# Shaping a minibinder for YcnE

The target was the monooxygenase YcnE from Saezia sanguinis.

Target sequence: MTNQIIIVAALSVKPECKQEVLQFLKGLIEKSREETGNIQYNLHQSTTDANKLTFIEIWESQKAVDTHGQTPHFKAFEAFIKDKVDALSIELMQKII

Starting binder sequence: SPIRLTVRVTAVEPEDIDETFAFAYRVAARLYGEDGNATPEERESYEEVPRSLRRQKAELKAR

The predicted pose of the binder on its target:
């Protein structure tokens, strides 16, 4: 078994962009879940800030994460959010127990 | 204002360190690069992320 990678990615979305961001993210999620190494790719909304959206992702390996980062749908996401998101926070981790 | 990027790598096996940080550097480069002239605010954000990543990578390799 390779080392699974967990990614927590939080976006602080500009309020005026939230609806169009959500629509875009549906396509990103669909394509990301189709990637061979993806185990989980889910979007969550903060209970205290409706404009903070958080991905919780599980990947089979760092290689799978690298492949994901090079896909057209991930590159499109990066380009799309530049003027619609105030902050992006990414944490990568591995299960240790 | 430019997007503020923060990247943390909390726990990663030694054999994955280089690839994990390469992924992180690539995200930063695409989000901040390619427009030509960066504003002072963009330049500070762009420099802070790689600096943080270098520090984090060195710390993980020392363990």
């Amino acid at each position: 078994m390779t080392n699974q990678i967990i990614i927590v990615a939080a976006l602080s979305v500009k309020p005026e962009c939230k609806q169009e961001v959500l629509q875009f993210l549906k396509g990103l999620i669909e394509k990301s879940r189709e990637e061979t190494g993806n185990i989980q790719y889910n979007l969550h909304q903060s209970t205290t800030d409706a404009n903070k959206l958080t991905f919780i992702e599980i990947w089979e390996s760092q290689k799978a994460v690298d492949t994901h980062g090079q896909t057209p749908h991930f590159k499109a996401f990066e380009a799309f959010i530049k003027d619609k998101v105030d902050a992006l926070s990414i944490e990568l981790m591995q299960k240790i127990i | 204002s430019p997007i503020r990027l923060t990247v943390r790598v909390t726990a990663v096996e030694p054999e994955d360190i280089d690839e994990t940080f390469a992924f992180a550097y690539r995200v930063a480069a695409r989000l901040y690069g390619e427009d030509g002239n960066a504003t002072p605010e963009e330049r500070e954000s762009y420099e802070e992320v790689p600096r943080s990543l270098r520090r984090q990578k060195a710390e993980l390799k020392a363990r």

Every structure and outcome here was computed, and none has been checked by experiment.

## The binder's strand and the loop after it

The first mutant carried the binder substitutions L5D+V12L+E13D+E15F, and the prediction was a severe impairment relative to the starting design, our initial reference. Binder L5 had rested on target L88, V12 and E13 on target Q94, and E15 had hydrogen-bonded to target N3. The mutant could not be placed reliably. A charge beside a leucine may have been costly, but no substitution was tested alone.

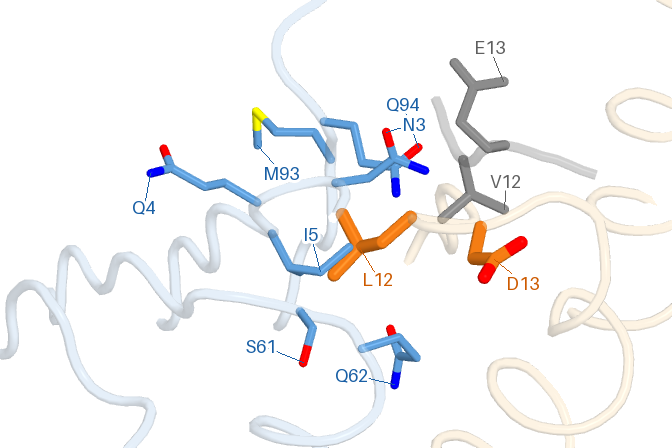
V12L+E13D overlaid on the earlier pose near target N3, M93 and Q94, with old side chains gray, new ones orange and target residues blue. The close-ups each come from a single predicted structure, whose polar contacts are dashed; the text counts only contacts that most of the models share.

Once P2N+L5F+E19N+L31W was made, the modelled interaction was badly undermined. Binder F5 added target I90 to its contacts, and W31 traded target E78 for K82 and L88, while binder N2 and N19 contributed little. Meanwhile, binder I3 lost target I81, A87 and L88, so the larger rings may have crowded out a useful neighbour.

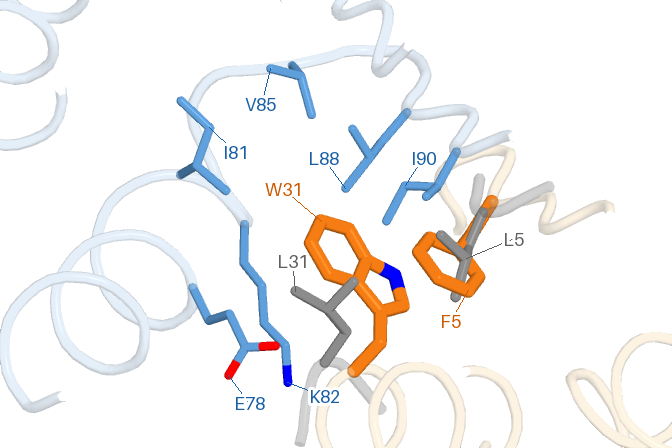
L31W+L5F beside target I81, K82, L88 and I90.

The predicted affinity of V12I+E13A+E19A rose above the reference. Binder I12 reached target M93 as well as Q94, and A13 gave up some packing but kept its backbone hydrogen bond to target Q94. E19A removed a negative charge close to target D66. Better packing and less repulsion were both plausible reasons, and all three substitutions went into the new reference.

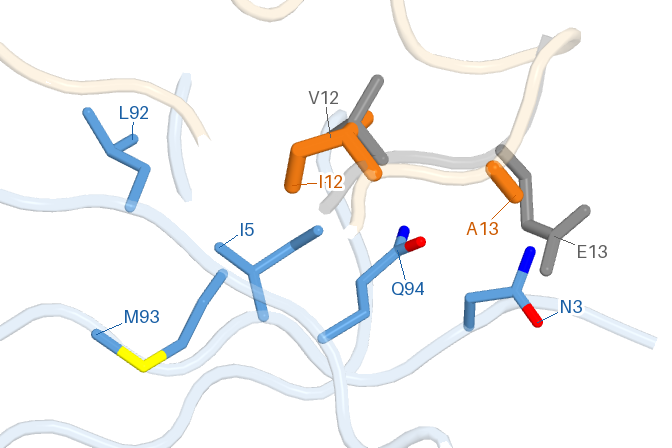
V12I+E13A near target N3, M93 and Q94.

T10E+D16L+A19L greatly destabilized the computed complex. Binder T10 had hydrogen-bonded to target E91, and D16 to target N3 and Q94, while A19 only grazed the surface. No dependable pose emerged, but glutamate would presumably repel target E91, and a leucine side chain could not replace the aspartate's hydrogen bonds.

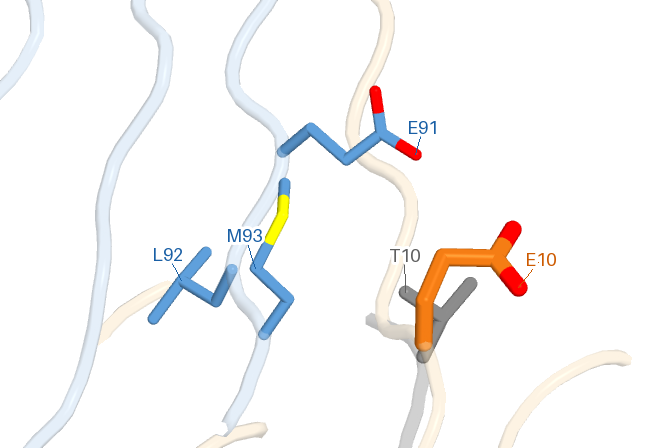
T10E alongside target E91, L92 and M93.

For V7I+A11D+S52D+R63Q, predicted affinity was higher than the reference's. Binder V7 had only brushed target I90, whereas the larger I7 packed against it. Binder D11 kept the backbone pairing with target Q94, and positions 52 and 63 had no lasting target contact before or after. The added hydrophobic packing was a likely contributor, though never isolated. All four substitutions were carried forward.

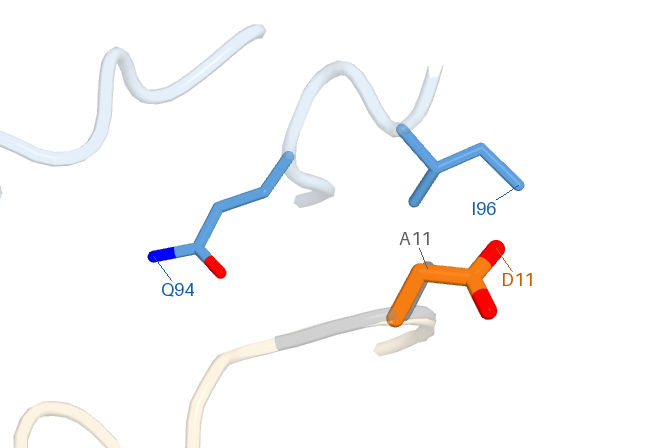
A11D near target Q94 and I96.

## The binder's first helix and the adjoining strand

With I12K+E15K+R30Y in place, predicted binding fell sharply, leaving no trustworthy pose. Binder R30 had formed a salt bridge with target E78 and a hydrogen bond to the backbone of target G69. Tyrosine could not supply that charge. The lysines might also have disturbed binder I12's packing on target M93 and E15's bond to target N3.

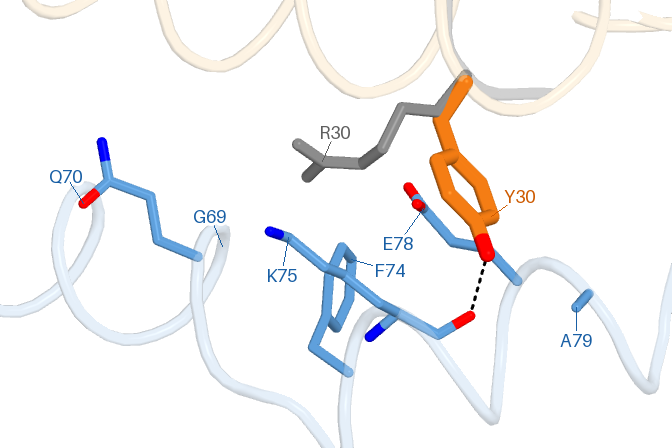
R30Y among target G69, K75 and E78.

Next came V9I+D16E+F23I, and a large predicted impairment. Binder I9 gained packing on target L92, and E16 kept its hydrogen bond to target Q94 but lost the one to N3. Binder F23 had spanned target V65, G69 and L92, and of these I23 kept only V65, shifting toward target Q62 and D66. Binder V27 also lost target F74, suggesting a less well seated helix.

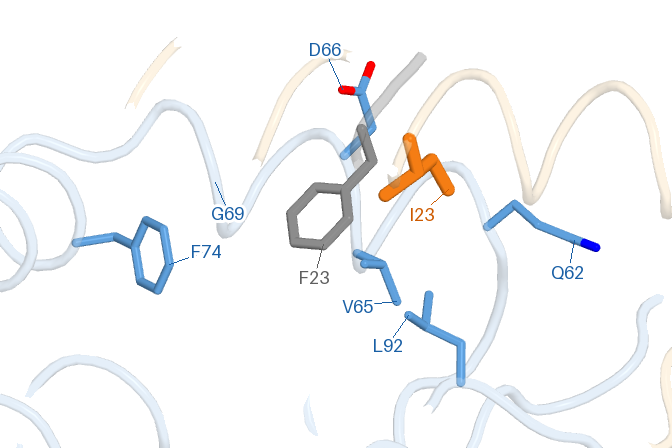
F23I with target Q62, V65, D66, G69 and L92.

Once V9L+Y46L+P50V was made, the modelled interaction was strengthened. Binder L9 packed against target L92, which valine had scarcely reached, although binder D11 and I12 lost contacts with target Q94. Positions 46 and 50, in the binder's second helix, had no steady target contact and might have acted through the fold. The credit could not be divided, and this mutant became the reference.

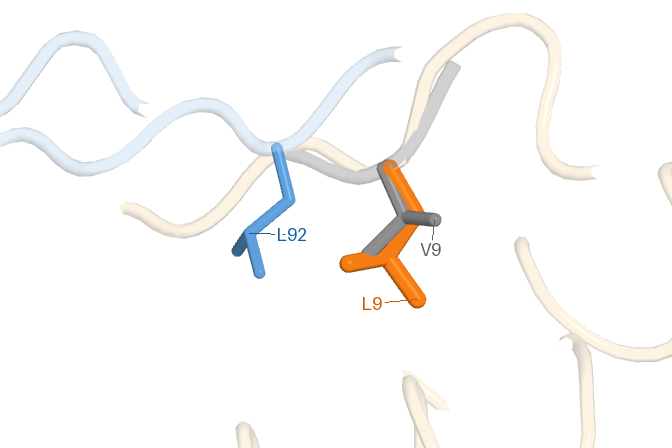
V9L next to target L92.

The predicted affinity of R4H+L5F+F23R sank far below the reference, and its placement was uncertain. Binder R4 had paired its backbone with target D86 and L88, and L5 had leaned on that same leucine. F23R put a charge where a ring had covered target V65 and L92, a plausible penalty, though the strand substitutions could also have mattered.

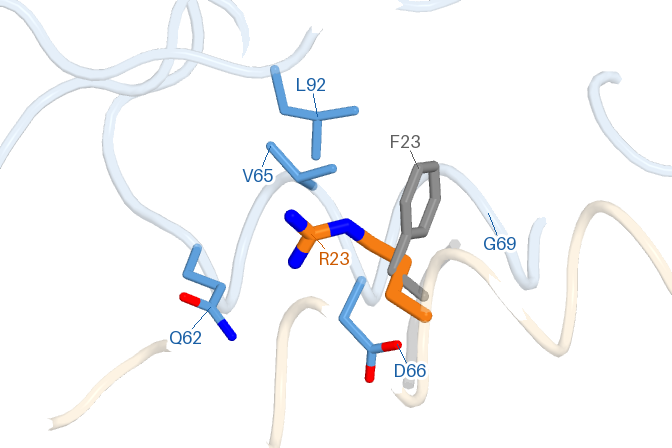
F23R facing target V65, G69 and L92.

## The flanking loops and their neighbours

I3A+I12E+A13V strongly destabilized the predicted complex, which had no convincing pose. Binder I3 had nestled against target I81, K82 and A87, I12 against target M93, and A13 had bonded to target Q94 through its backbone. Shortening one isoleucine and replacing the other with a charge probably weakened hydrophobic anchors at both ends of the strand.

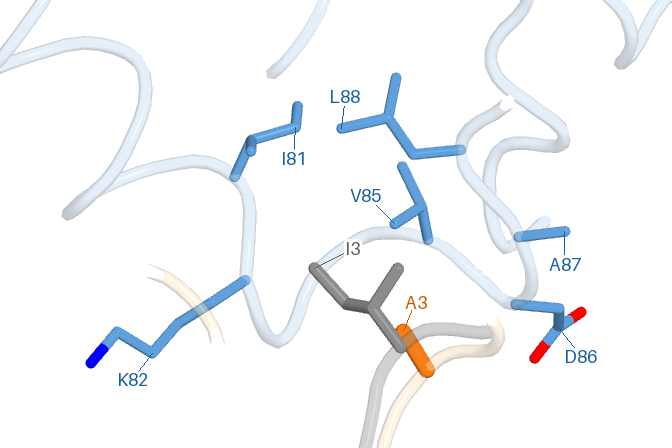
I3A near target I81, K82 and A87.

For A13P+F23Y+V27A+R30I, computed affinity was much lower than the reference's. Binder Y23 kept the phenylalanine's contacts, but P13, lacking an amide hydrogen, lost the backbone bond to target Q94. Binder A27 hardly reached target F74, and I30 gave up the salt bridge to target E78. Together, these losses apparently outweighed some new packing elsewhere.

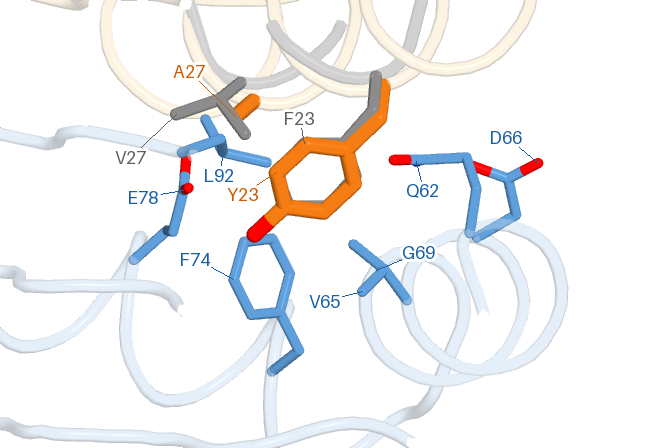
F23Y+V27A against target V65, G69, F74 and L92.

With L5Y+R8L+R26Y in place, expected binding fell steeply. The local contacts did not explain it: binder Y5 still met target L88, L8 kept the backbone pairing with target I90 and L92, and Y26 gained a hydrogen bond to target G69. Elsewhere, however, binder I7 lost target I90, and E15 and D16 lost their bonds to target N3.

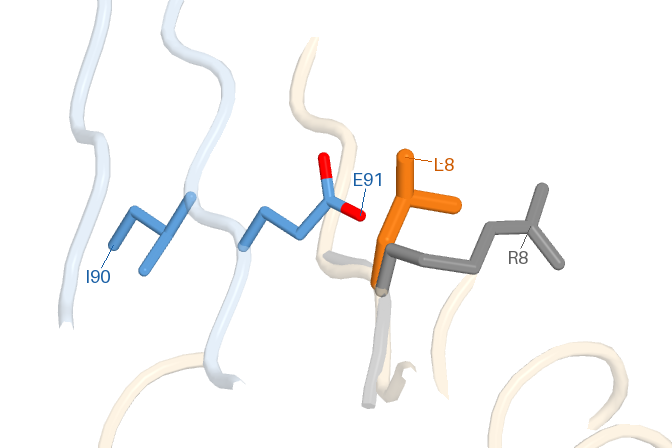
R8L beside target I90 and E91.

For I7F+I12R+A13S+L31F, the prediction was a major impairment. Binder F7 still met target I90, and F31 added target K82 and L88. But binder R12 lost target M93, S13 lost the backbone bond to target Q94, and hydrogen bonds to target E91 and N3 disappeared. Extra packing at one end seemingly could not offset loosening at the other.

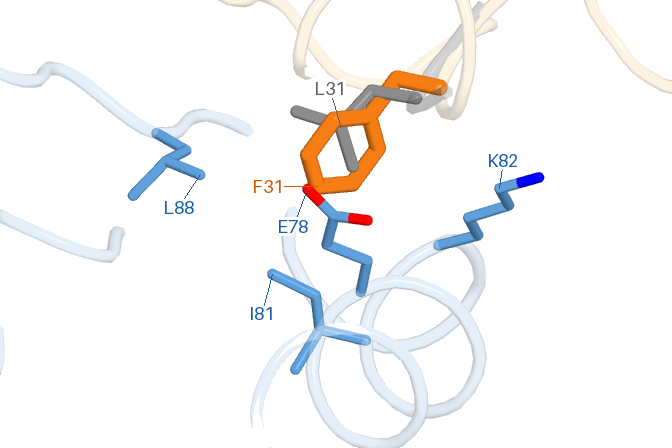
L31F among target E78, I81, K82 and L88.

## The paired strands and the helix face

Once R4L+L5H+E15D was made, the predicted interaction was severely undermined, with no reliable pose to inspect. Binder R4 and L5 had held the strand against target D86, A87 and L88. The more polar histidine may have suited that leucine poorly, and the shorter binder D15 may have fallen short of target N3.

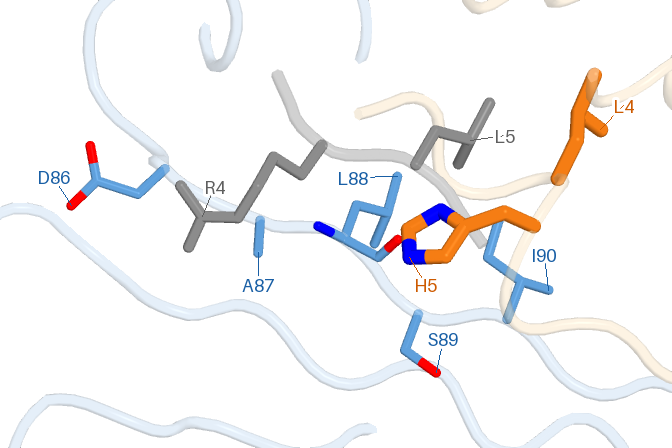
R4L+L5H overlaid on the earlier pose beside target D86, A87 and L88.

The modelled affinity of I12P+F23W+E42D dropped below the reference. Binder P12 lost target M93, and neighbouring A13 lost its bond to target Q94. Binder W23 exchanged target G69 for I90, which binder I7 no longer contacted, while D42 made no steady contact. Either a distorted loop or an oversized ring could have been responsible.

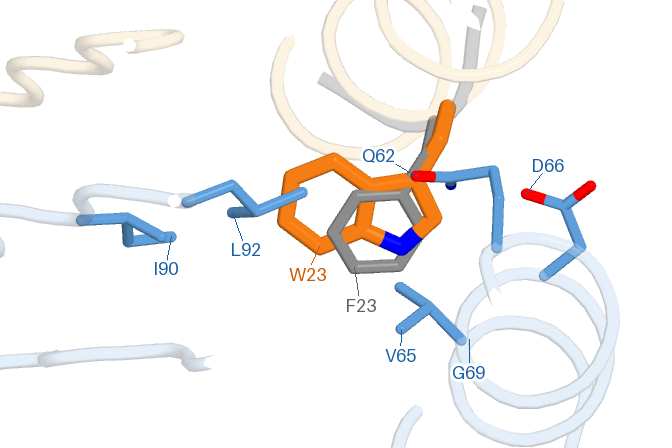
F23W near target V65, G69, I90 and L92.

I3M+T6R+A19Y left the predicted stability of the complex about unchanged. Binder R6 preserved the backbone bonds to target L88 and I90, M3 moved onto target V85 and L88, and Y19 gained target Q62. Binder L31 lost target I81, and D16 its bond to target N3. Gains and losses may have cancelled, and the reference was retained.

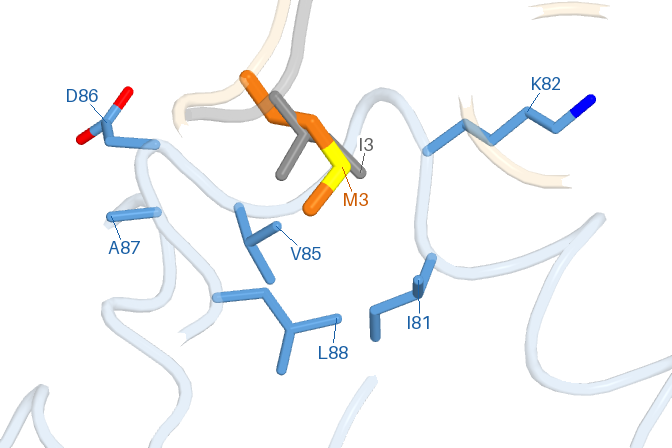
I3M beside target I81, K82, V85 and L88.

## What YcnE asked of a binder

The best design combined V12I+E13A+E19A, V7I+A11D+S52D+R63Q and V9L+Y46L+P50V, and was predicted to bind far better than the start.

Final binder sequence: SPIRLTIRLTDIAPEDIDATFAFAYRVAARLYGEDGNATPEERESLEEVVRDLRRQKAELKAQ

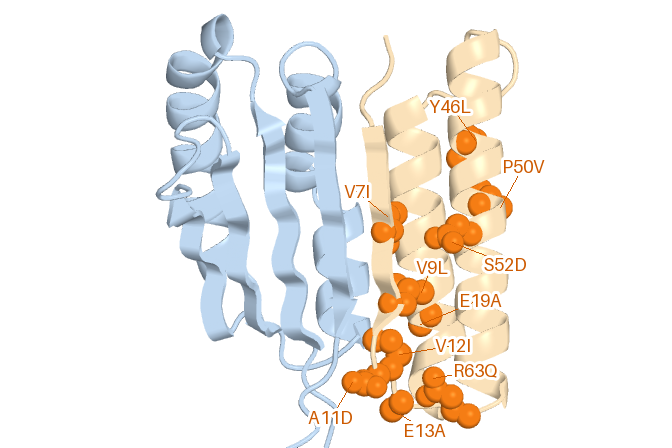
The whole final complex, with the target pale blue, the binder pale orange and side chains that differ from the start as orange spheres.

So what did the predictions favor? First, a binder strand whose backbone, at positions 4, 6, 8 and 10, paired with target D86 through L92. Aliphatic side chains lined it: binder L5, I7 and L9 met target L88, I90 and L92, flanked by binder I3 on target I81 and I12 on target M93.

Second, they favored a helix offering the ring of F23 to target V65 and L92, with hydrophobic V27 on target F74 and L31 on target I81. Polar contacts completed the interface: binder R30 with target E78, T10 with target E91, E15 and D16 with target N3, and D16 and the A13 backbone with target Q94.

The predictions argued against an acid facing target D66 or E91, charge or proline at binder position 12, larger rings at 31, and replacing binder L5, F23 or R30. Since substitutions always came in groups, each of these lessons remained an inference. Overall, the favored mutants enlarged aliphatic side chains modestly while preserving the strand pairing.